Designing a minibinder for a ketosteroid isomerase-like protein

The target is a ketosteroid isomerase-like protein from Pseudomonadota, possibly a single domain of it.

Target sequence: MSTENNKALVAEFFAHFKRKDVQKALDMMSDDATWWIGGKPELFPMCGLKSKAEMGAILNELVPGTEDGLAITPSGMIAEGNKVACEAESYGVLGNGRVYNNEYHFLVELRDGKITAVKEYLDTMHTADVLKG

Starting binder, 74 residues: MKEEKYKELDEKLEKMEKLIEKYNIDDYKFKYNYDIGKDIVENPGNYKGAKLYVLALQIYLNKLVEKKEKEKKQ

Predicted starting complex, target first:
């Protein structure tokens, strides 16, 4: 479970979103995995700690709703121990023609070849704007 | 067709309102966003966005309900 192997797992994880393979991405997460989304709850109700099942529901609405998948493209990764810090940008075209083009920092924890935690930091204003139409 | 899709979201909001009443949910951050969610569903626009917003509200409400359930057991 080298740091290079952990970086490769994170890259593979994001590649499934472009392919619209949400279940394959979820299969890379442990059963008790969590996904935290940054933001202020009074401004961004999607924020906060999600179970794997809760985040799976969100991803299954977002990703198949894109025209050609949700490309999450890492621009850099730093790994130490069981953690990968990843800077990334997304690109996806939604069914209403709006472009979802966010910028991220992800902190991903891994154990035994599985993702056990994701912390997602993003432009919450962009997400809210795109979702509201 | 667009009206039919929004009826599903209206039904989800109605079910949430029953839970809000049943558990006396008084979290002001949730209430503020719940009111925004109602506005989004009542003012047609991005259906996929509206669906995600309602899903986020459902997840938020479920956590508040779970907290109330734990308080009853104490």
């Amino acid at each position: 479970m080298s740091t290079e192997n952990n970086k490769a797992l994170v890259a593979e994880f994001f590649a499934h979103f472009k392919r619209k393979d949400v279940q394959k991405a979820l299969d890379m997460m442990s059963d008790d995995a969590t996904w935290w989304i940054g933001g202020k709850p009074e401004l961004f109700p999607m924020c906060g700690l999600k179970s794997k099942a809760e985040m799976g529901a969100i991803l299954n609405e977002l990703v198949p709703g894109t025209e050609d998948g949700l490309a999450i493209t890492p621009s850099g990764m730093i790994a130490e121990g069981n953690k990968v810090a990843c800077e990334a940008e997304s690109y996806g075209v939604l069914g209403n023609g709006r472009v979802y083009n966010n910028e991220y920092h992800f902190l991903v924890e891994l154990r035994d070849g599985k993702i056990t935690a994701v912390k997602e930091y993003l432009d919450t204003m962009h997400t809210a704007d795109v979702l509201k139409g | 067709m667009k009206e039919e899709k929004y009826k599903e979201l209206d039904e989800k909001l109605e079910k949430m309102e029953k839970l809000i009443e049943k558990y006396n949910i008084d979290d002001y951050k949730f209430k503020y966003n719940y009111d925004i969610g109602k506005d989004i569903v009542e003012n047609p626009g991005n259906y996929k966005g509206a669906k995600l917003y309602v899903l986020a509200l459902q997840i938020y409400l479920n956590k508040l309900v779970e907290k109330k359930e734990k308080e009853k057991k104490q």

The site takes in a target loop bearing P41, E42, P45 and M46, a strand with L49 and K50, a helix with E54, A57, I58, E61 and L62, and the region around L131. The binder meets it mainly with its third helix, helped by its second. All structures and outcomes here are computed predictions, and none is an experimental measurement. Each mutant edits the working design, the best binder so far, and is compared with it.

1. Would the Y32H mutant be preferred over the starting binder? Yes, it is predicted to bind better, and it becomes the working design. In the binder's second helix, tyrosine and histidine alike only graze target E42. Binder K48 gains a contact with target G65, but the contacts offer no clear reason for the improvement.

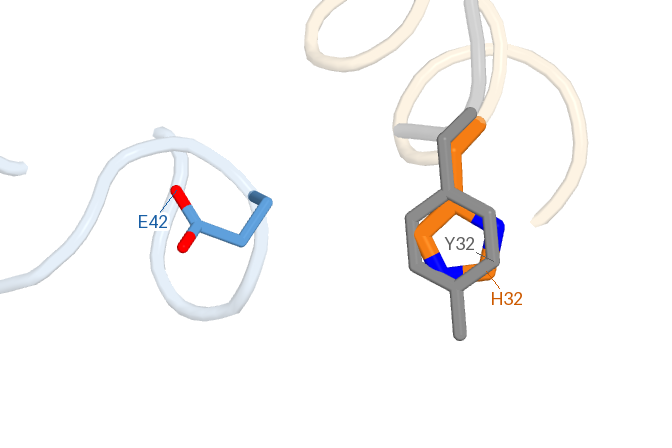
Binder edit Y32H near target E42, with the old side chain gray, the new one orange and target residues blue. These views use one predicted model apiece and draw its polar contacts as dashes; the discussion ignores those that don't recur across predictions.

2. Does N46K together with Y53F improve binding? No, predicted binding worsens. Binder N46, in a loop, hydrogen-bonds to the backbone of target V130 and L131, whereas lysine only brushes target K132. In the third helix, F53 keeps the tyrosine's contact with target P45. Binder K48 shifts toward target L131 through G133, and binder K51 loses its salt bridge to target E61. The lost polar bonds may matter, but neither edit is tested alone.

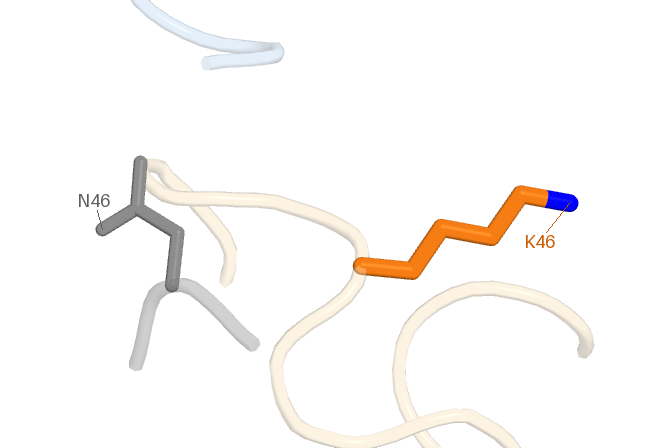
Binder edit N46K, with the old binder laid onto the new pose and no target residue close enough to draw.

3. Were the binder to carry K29D and L52M, how would it fare? Likely worse than the working design. Position 29, in the second helix, stays against target P41 and E42 but now puts negative charge beside that glutamate. In the third helix, L52 nestles among target M46, I58, E61, L62 and L131, while methionine retains only E61 and L131. Repulsion, poorer packing or both could be responsible.

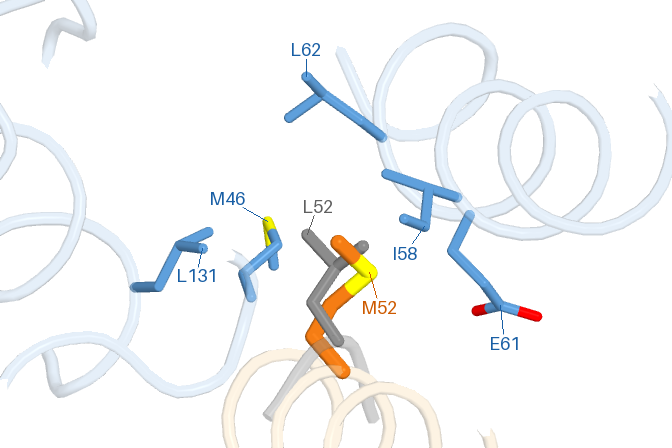
Binder edit L52M with target M46, I58, E61, L62 and L131.

4. Is Y53W expected to increase affinity? Yes, an increase is expected, and the edit is carried forward. The binder's tyrosine rests on target P45, while tryptophan keeps that contact and extends to A128, L131 and K132. Its broader ring probably buries more surface by bridging the target's loop and helix, although binder L52 loses touch with target I58.

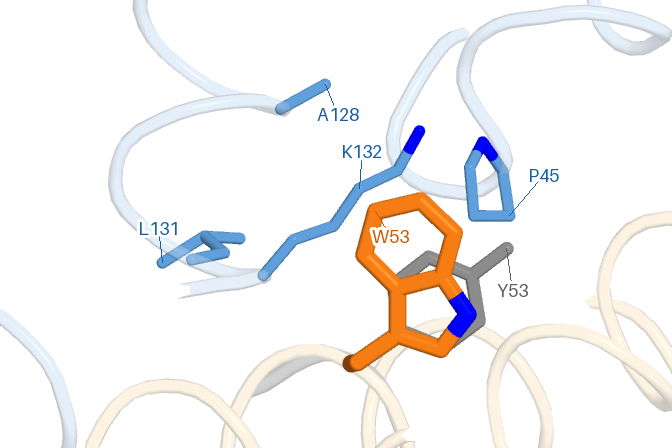
Binder edit Y53W with target P45, A128, L131 and K132.

5. Would L55W be preferred over the working design? No, the working design is predicted to bind far better. L55, in the binder's third helix, lies against target A57, I58 and E61. The mutant cannot be placed reliably, so its contacts are unknown. Tryptophan may be too bulky where the helices meet.

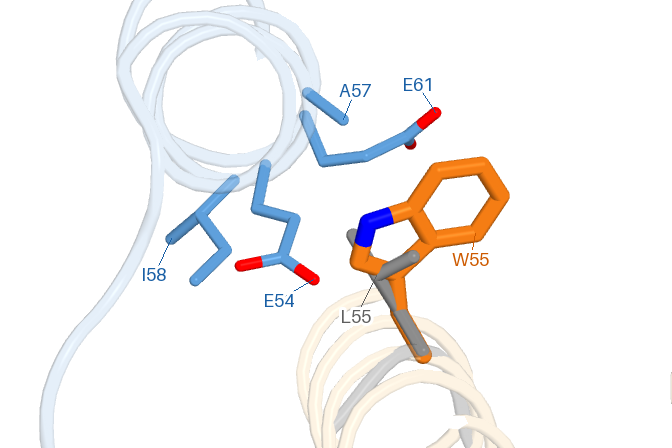
Binder edit L55W with target E54, A57, I58 and E61.

6. Does L52S improve binding? No, it makes predicted binding worse. The binder's leucine reaches target M46, E61, L62 and L131, but serine reaches only L131. A small polar group presumably leaves this largely greasy pocket underfilled.

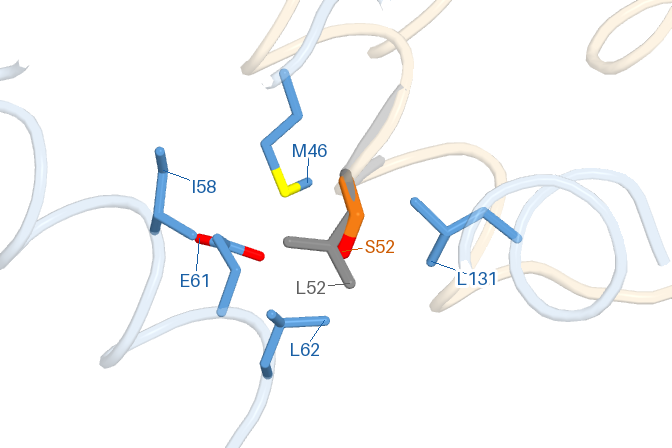
Binder edit L52S with target M46, I58, E61, L62 and L131.

7. How would a binder carrying K51Y and L55K fare? Likely far worse than the working design, and its modelled position is uncertain. These third-helix edits remove the charge that pairs with target E61 and replace the leucine against target A57 and I58 with a charged residue. Either could be costly, and their effects cannot be separated.

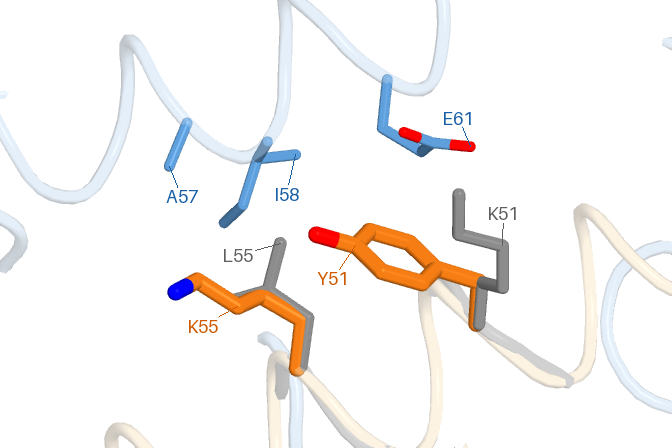
Binder edits K51Y and L55K with target A57, I58 and E61.

8. Is K51P expected to increase affinity? No, a decrease is expected. Proline touches target E61 but cannot form the lysine's salt bridge, and it may strain the binder's helix. Binder K48 and L52 pick up contacts, while binder N46 loses its hydrogen bond to target V130.

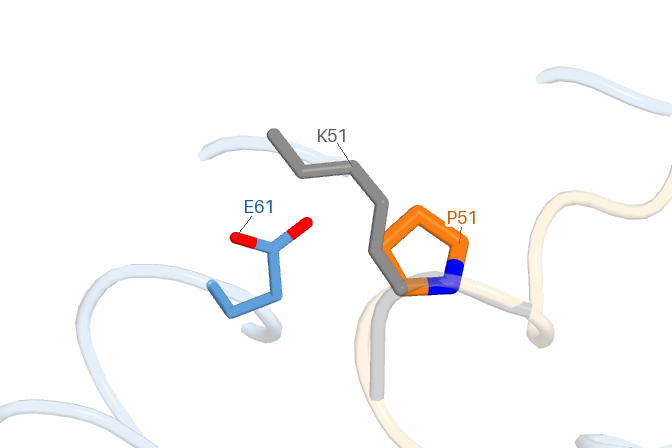
Binder edit K51P with target E61.

9. Would the L52Y mutant be preferred for engaging the target? No, the working design binds far better in the prediction, and the mutant has no trustworthy placement. The pocket that target M46, L62 and L131 form around the binder's leucine may not accommodate a rigid ring with a polar tip.

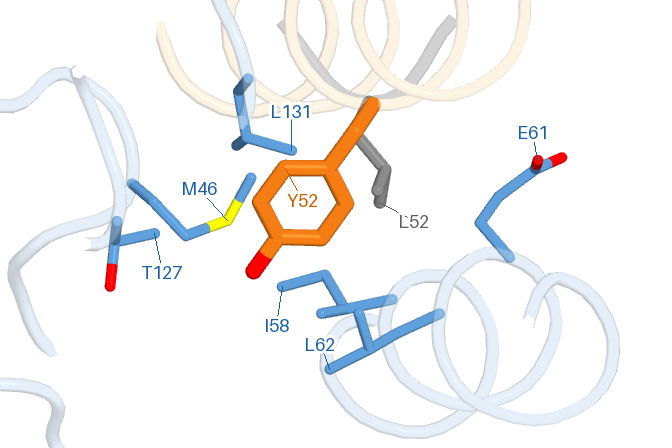
Binder edit L52Y with target M46, I58, E61, L62, T127 and L131.

10. Does Y60R improve binding? No, it is predicted to be roughly neutral and is not kept. This tyrosine in the binder's third helix leans on target P41 and P45. Arginine instead hydrogen-bonds to the backbone of target C47, perhaps an even exchange.

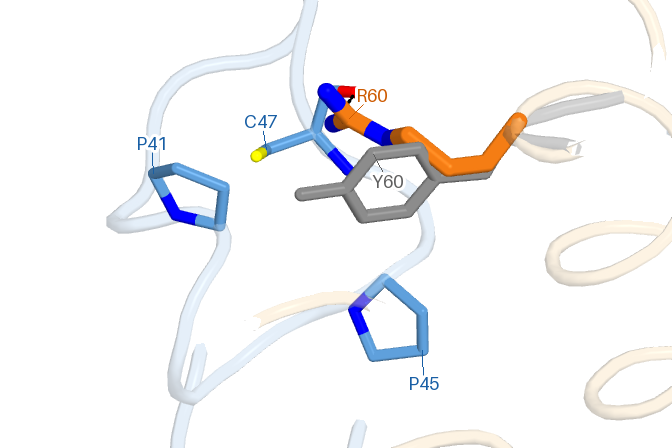
Binder edit Y60R with target P41, P45 and C47.

11. Were the binder to carry A56F, how would it fare? Likely far worse than the working design. The alanine, in the middle of the third helix, sits against target P45 and M46. Phenylalanine adds target I58 and L131, but binder L52 loses target M46 and binder W53 loses target L131. The ring seems to crowd out its neighbours.

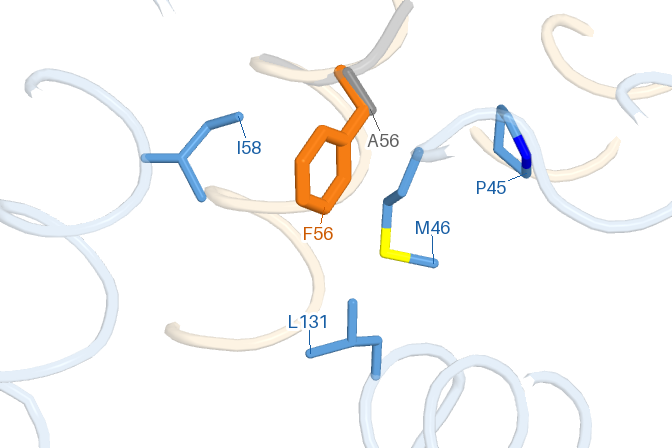
Binder edit A56F with target P45, M46, I58 and L131.

12. Is Y60M expected to increase affinity? No, little change is expected, so tyrosine stays. Methionine keeps target P45 but gives up P41, and binder K63 comes near the similarly charged target K50. As with arginine, the ring appears dispensable.

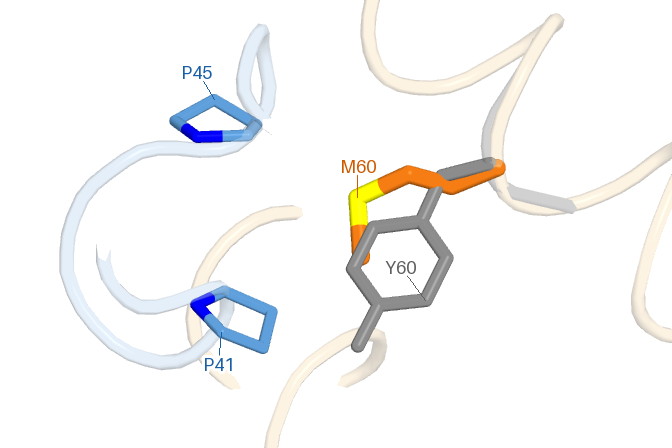
Binder edit Y60M with target P41 and P45.

13. Would L57V be preferred over the working design? No, neither is predicted to bind better, and leucine stays. In the binder's third helix, leucine only skims target P45, whereas valine settles against it. Binder Y60 meanwhile loses target P41 and P45, which may cancel any benefit.

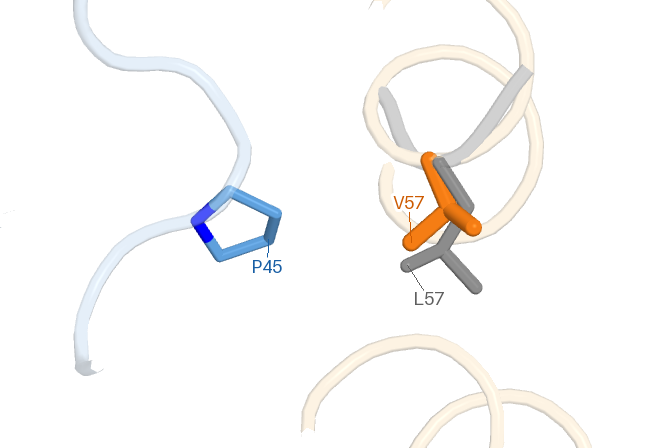
Binder edit L57V with target P45.

14. Does L55P improve binding? No, predicted binding is far worse, with no dependable model of the complex. Proline removes the leucine that covers target A57, I58 and E61. Lacking a backbone amide hydrogen, it probably also disrupts the binder's helix.

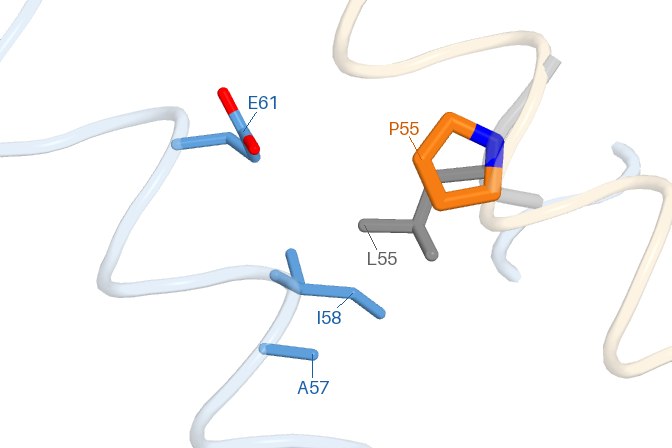
Binder edit L55P with target A57, I58 and E61.

15. How would the binder fare with L52F? Likely far worse than the working design. Phenylalanine keeps all of the leucine's partners and adds target I58, while binder W53 loses target L131. The contacts alone hardly explain so large a drop. Taken with serine and tyrosine, it suggests that the pocket favors leucine's particular size and shape.

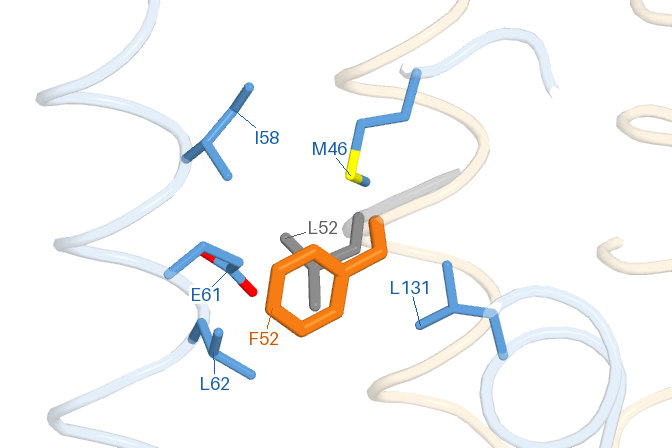
Binder edit L52F with target M46, I58, E61, L62 and L131.

16. Are K29D and K48F together expected to increase affinity? Yes, an increase is expected, and both are carried forward. K48, at the start of the binder's third helix, has no lasting contact, whereas phenylalanine lies across target L62, G65, L94, G95 and N96. Binder N46 swaps a backbone hydrogen bond from target V130 to K132. Binder D29 again sits near the negative target E42. The newly covered patch is a plausible source of the gain, but neither edit is isolated.

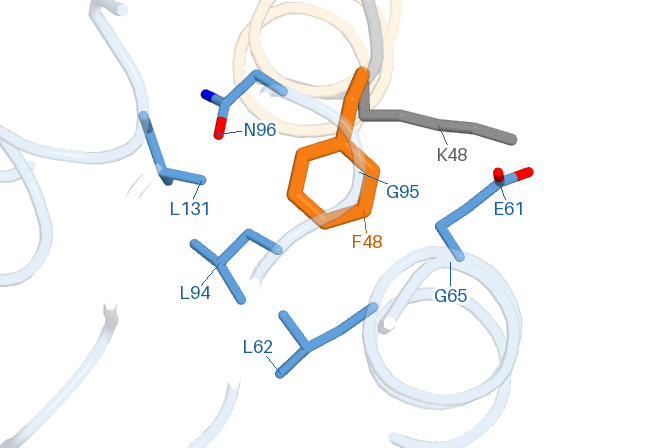
Binder edit K48F with target E61, L62, G65, L94, G95, N96 and L131.

17. Would A56F be preferred on this new background? No, the working design is predicted to bind better. Alanine touches target M46, and the ring again adds I58 and L131. Binder L52 loses target M46 once more, and binder W53 loses target A128, which again points to crowding.

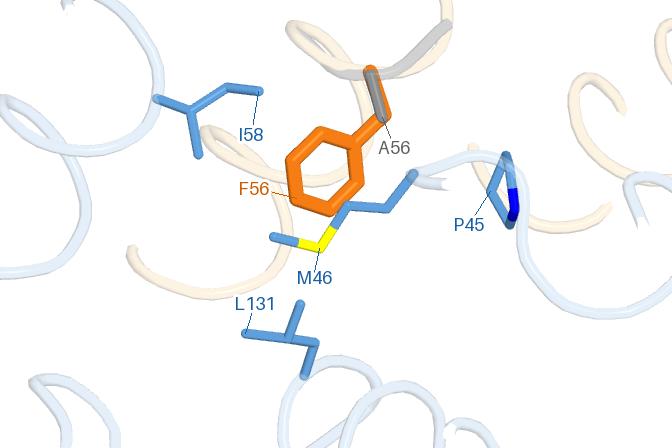
Binder edit A56F with target P45, M46, I58 and L131.

18. Does A50K improve binding? No, it makes predicted binding far worse. This alanine in the binder's third helix has no regular target partner, and lysine only brushes target L131. However, binder N46 loses its hydrogen bonds to the backbone of target L131 and K132, and binder F48 shifts from target G95 toward E61. The longer side chain may unsettle this end of the interface.

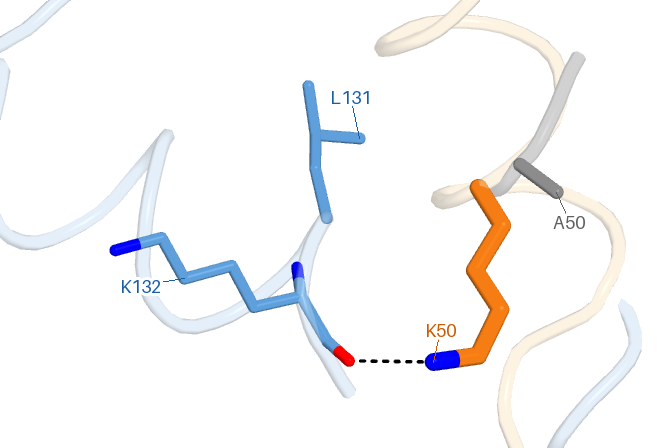
Binder edit A50K with target L131 and K132.

19. Were the binder to carry L52M and I59H, how would it fare? Likely far worse than the working design. Binder M52 loses the leucine's contact with target M46. Farther along the helix, H59 keeps target E54 and I58 but loses the isoleucine's contact with target K50. Both edits thin the nonpolar packing, and either may account for the drop.

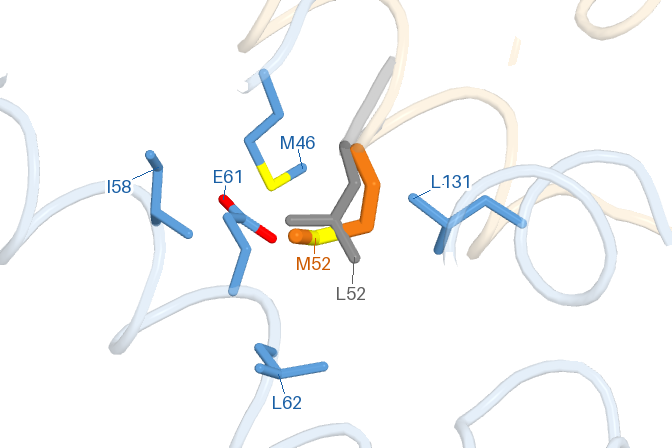
Binder edit L52M with target M46, I58, E61, L62 and L131.

The best design overall is mutant 16, which carries K29D, Y32H, K48F and Y53W. It is predicted to bind far better than the starting binder, with a confidently modelled interface.

Final sequence: MKEEKYKELDEKLEKMEKLIEKYNIDDYDFKHNYDIGKDIVENPGNYFGAKLWVLALQIYLNKLVEKKEKEKKQ

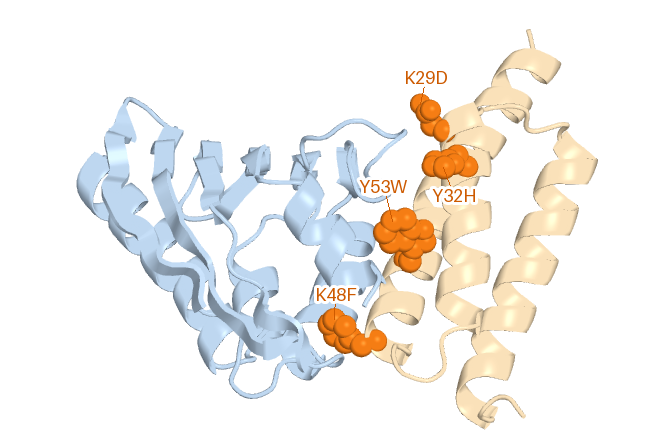
The final complex, with the target pale blue, the binder pale orange and side chains that differ from the start as orange spheres.

For this target, the predictions favor a helix with a closely fitted nonpolar center: binder L52 among target M46, L62 and L131, binder L55 against target A57 and I58, and a small residue at binder 56 over target M46. Binder I59 continues this stripe, though it is never edited alone. Large aromatics suit the flanks, with binder W53 spanning target P45, A128 and K132 and, less certainly, binder F48 covering target L62, G65 and L94.

Around that center, the favored design keeps binder K51 paired with target E61 and binder N46 bonded to the target backbone. The unedited binder N33 and K63 add polar links to target P41, L49 and E54. Histidine is favored over tyrosine at binder 32, the value of binder D29 is unresolved, and binder 57 and 60 tolerate the edits tried. The predictions argue against aromatic rings at binder 52, 55 and 56, serine at 52, proline at 51 or 55, and lysine at 50.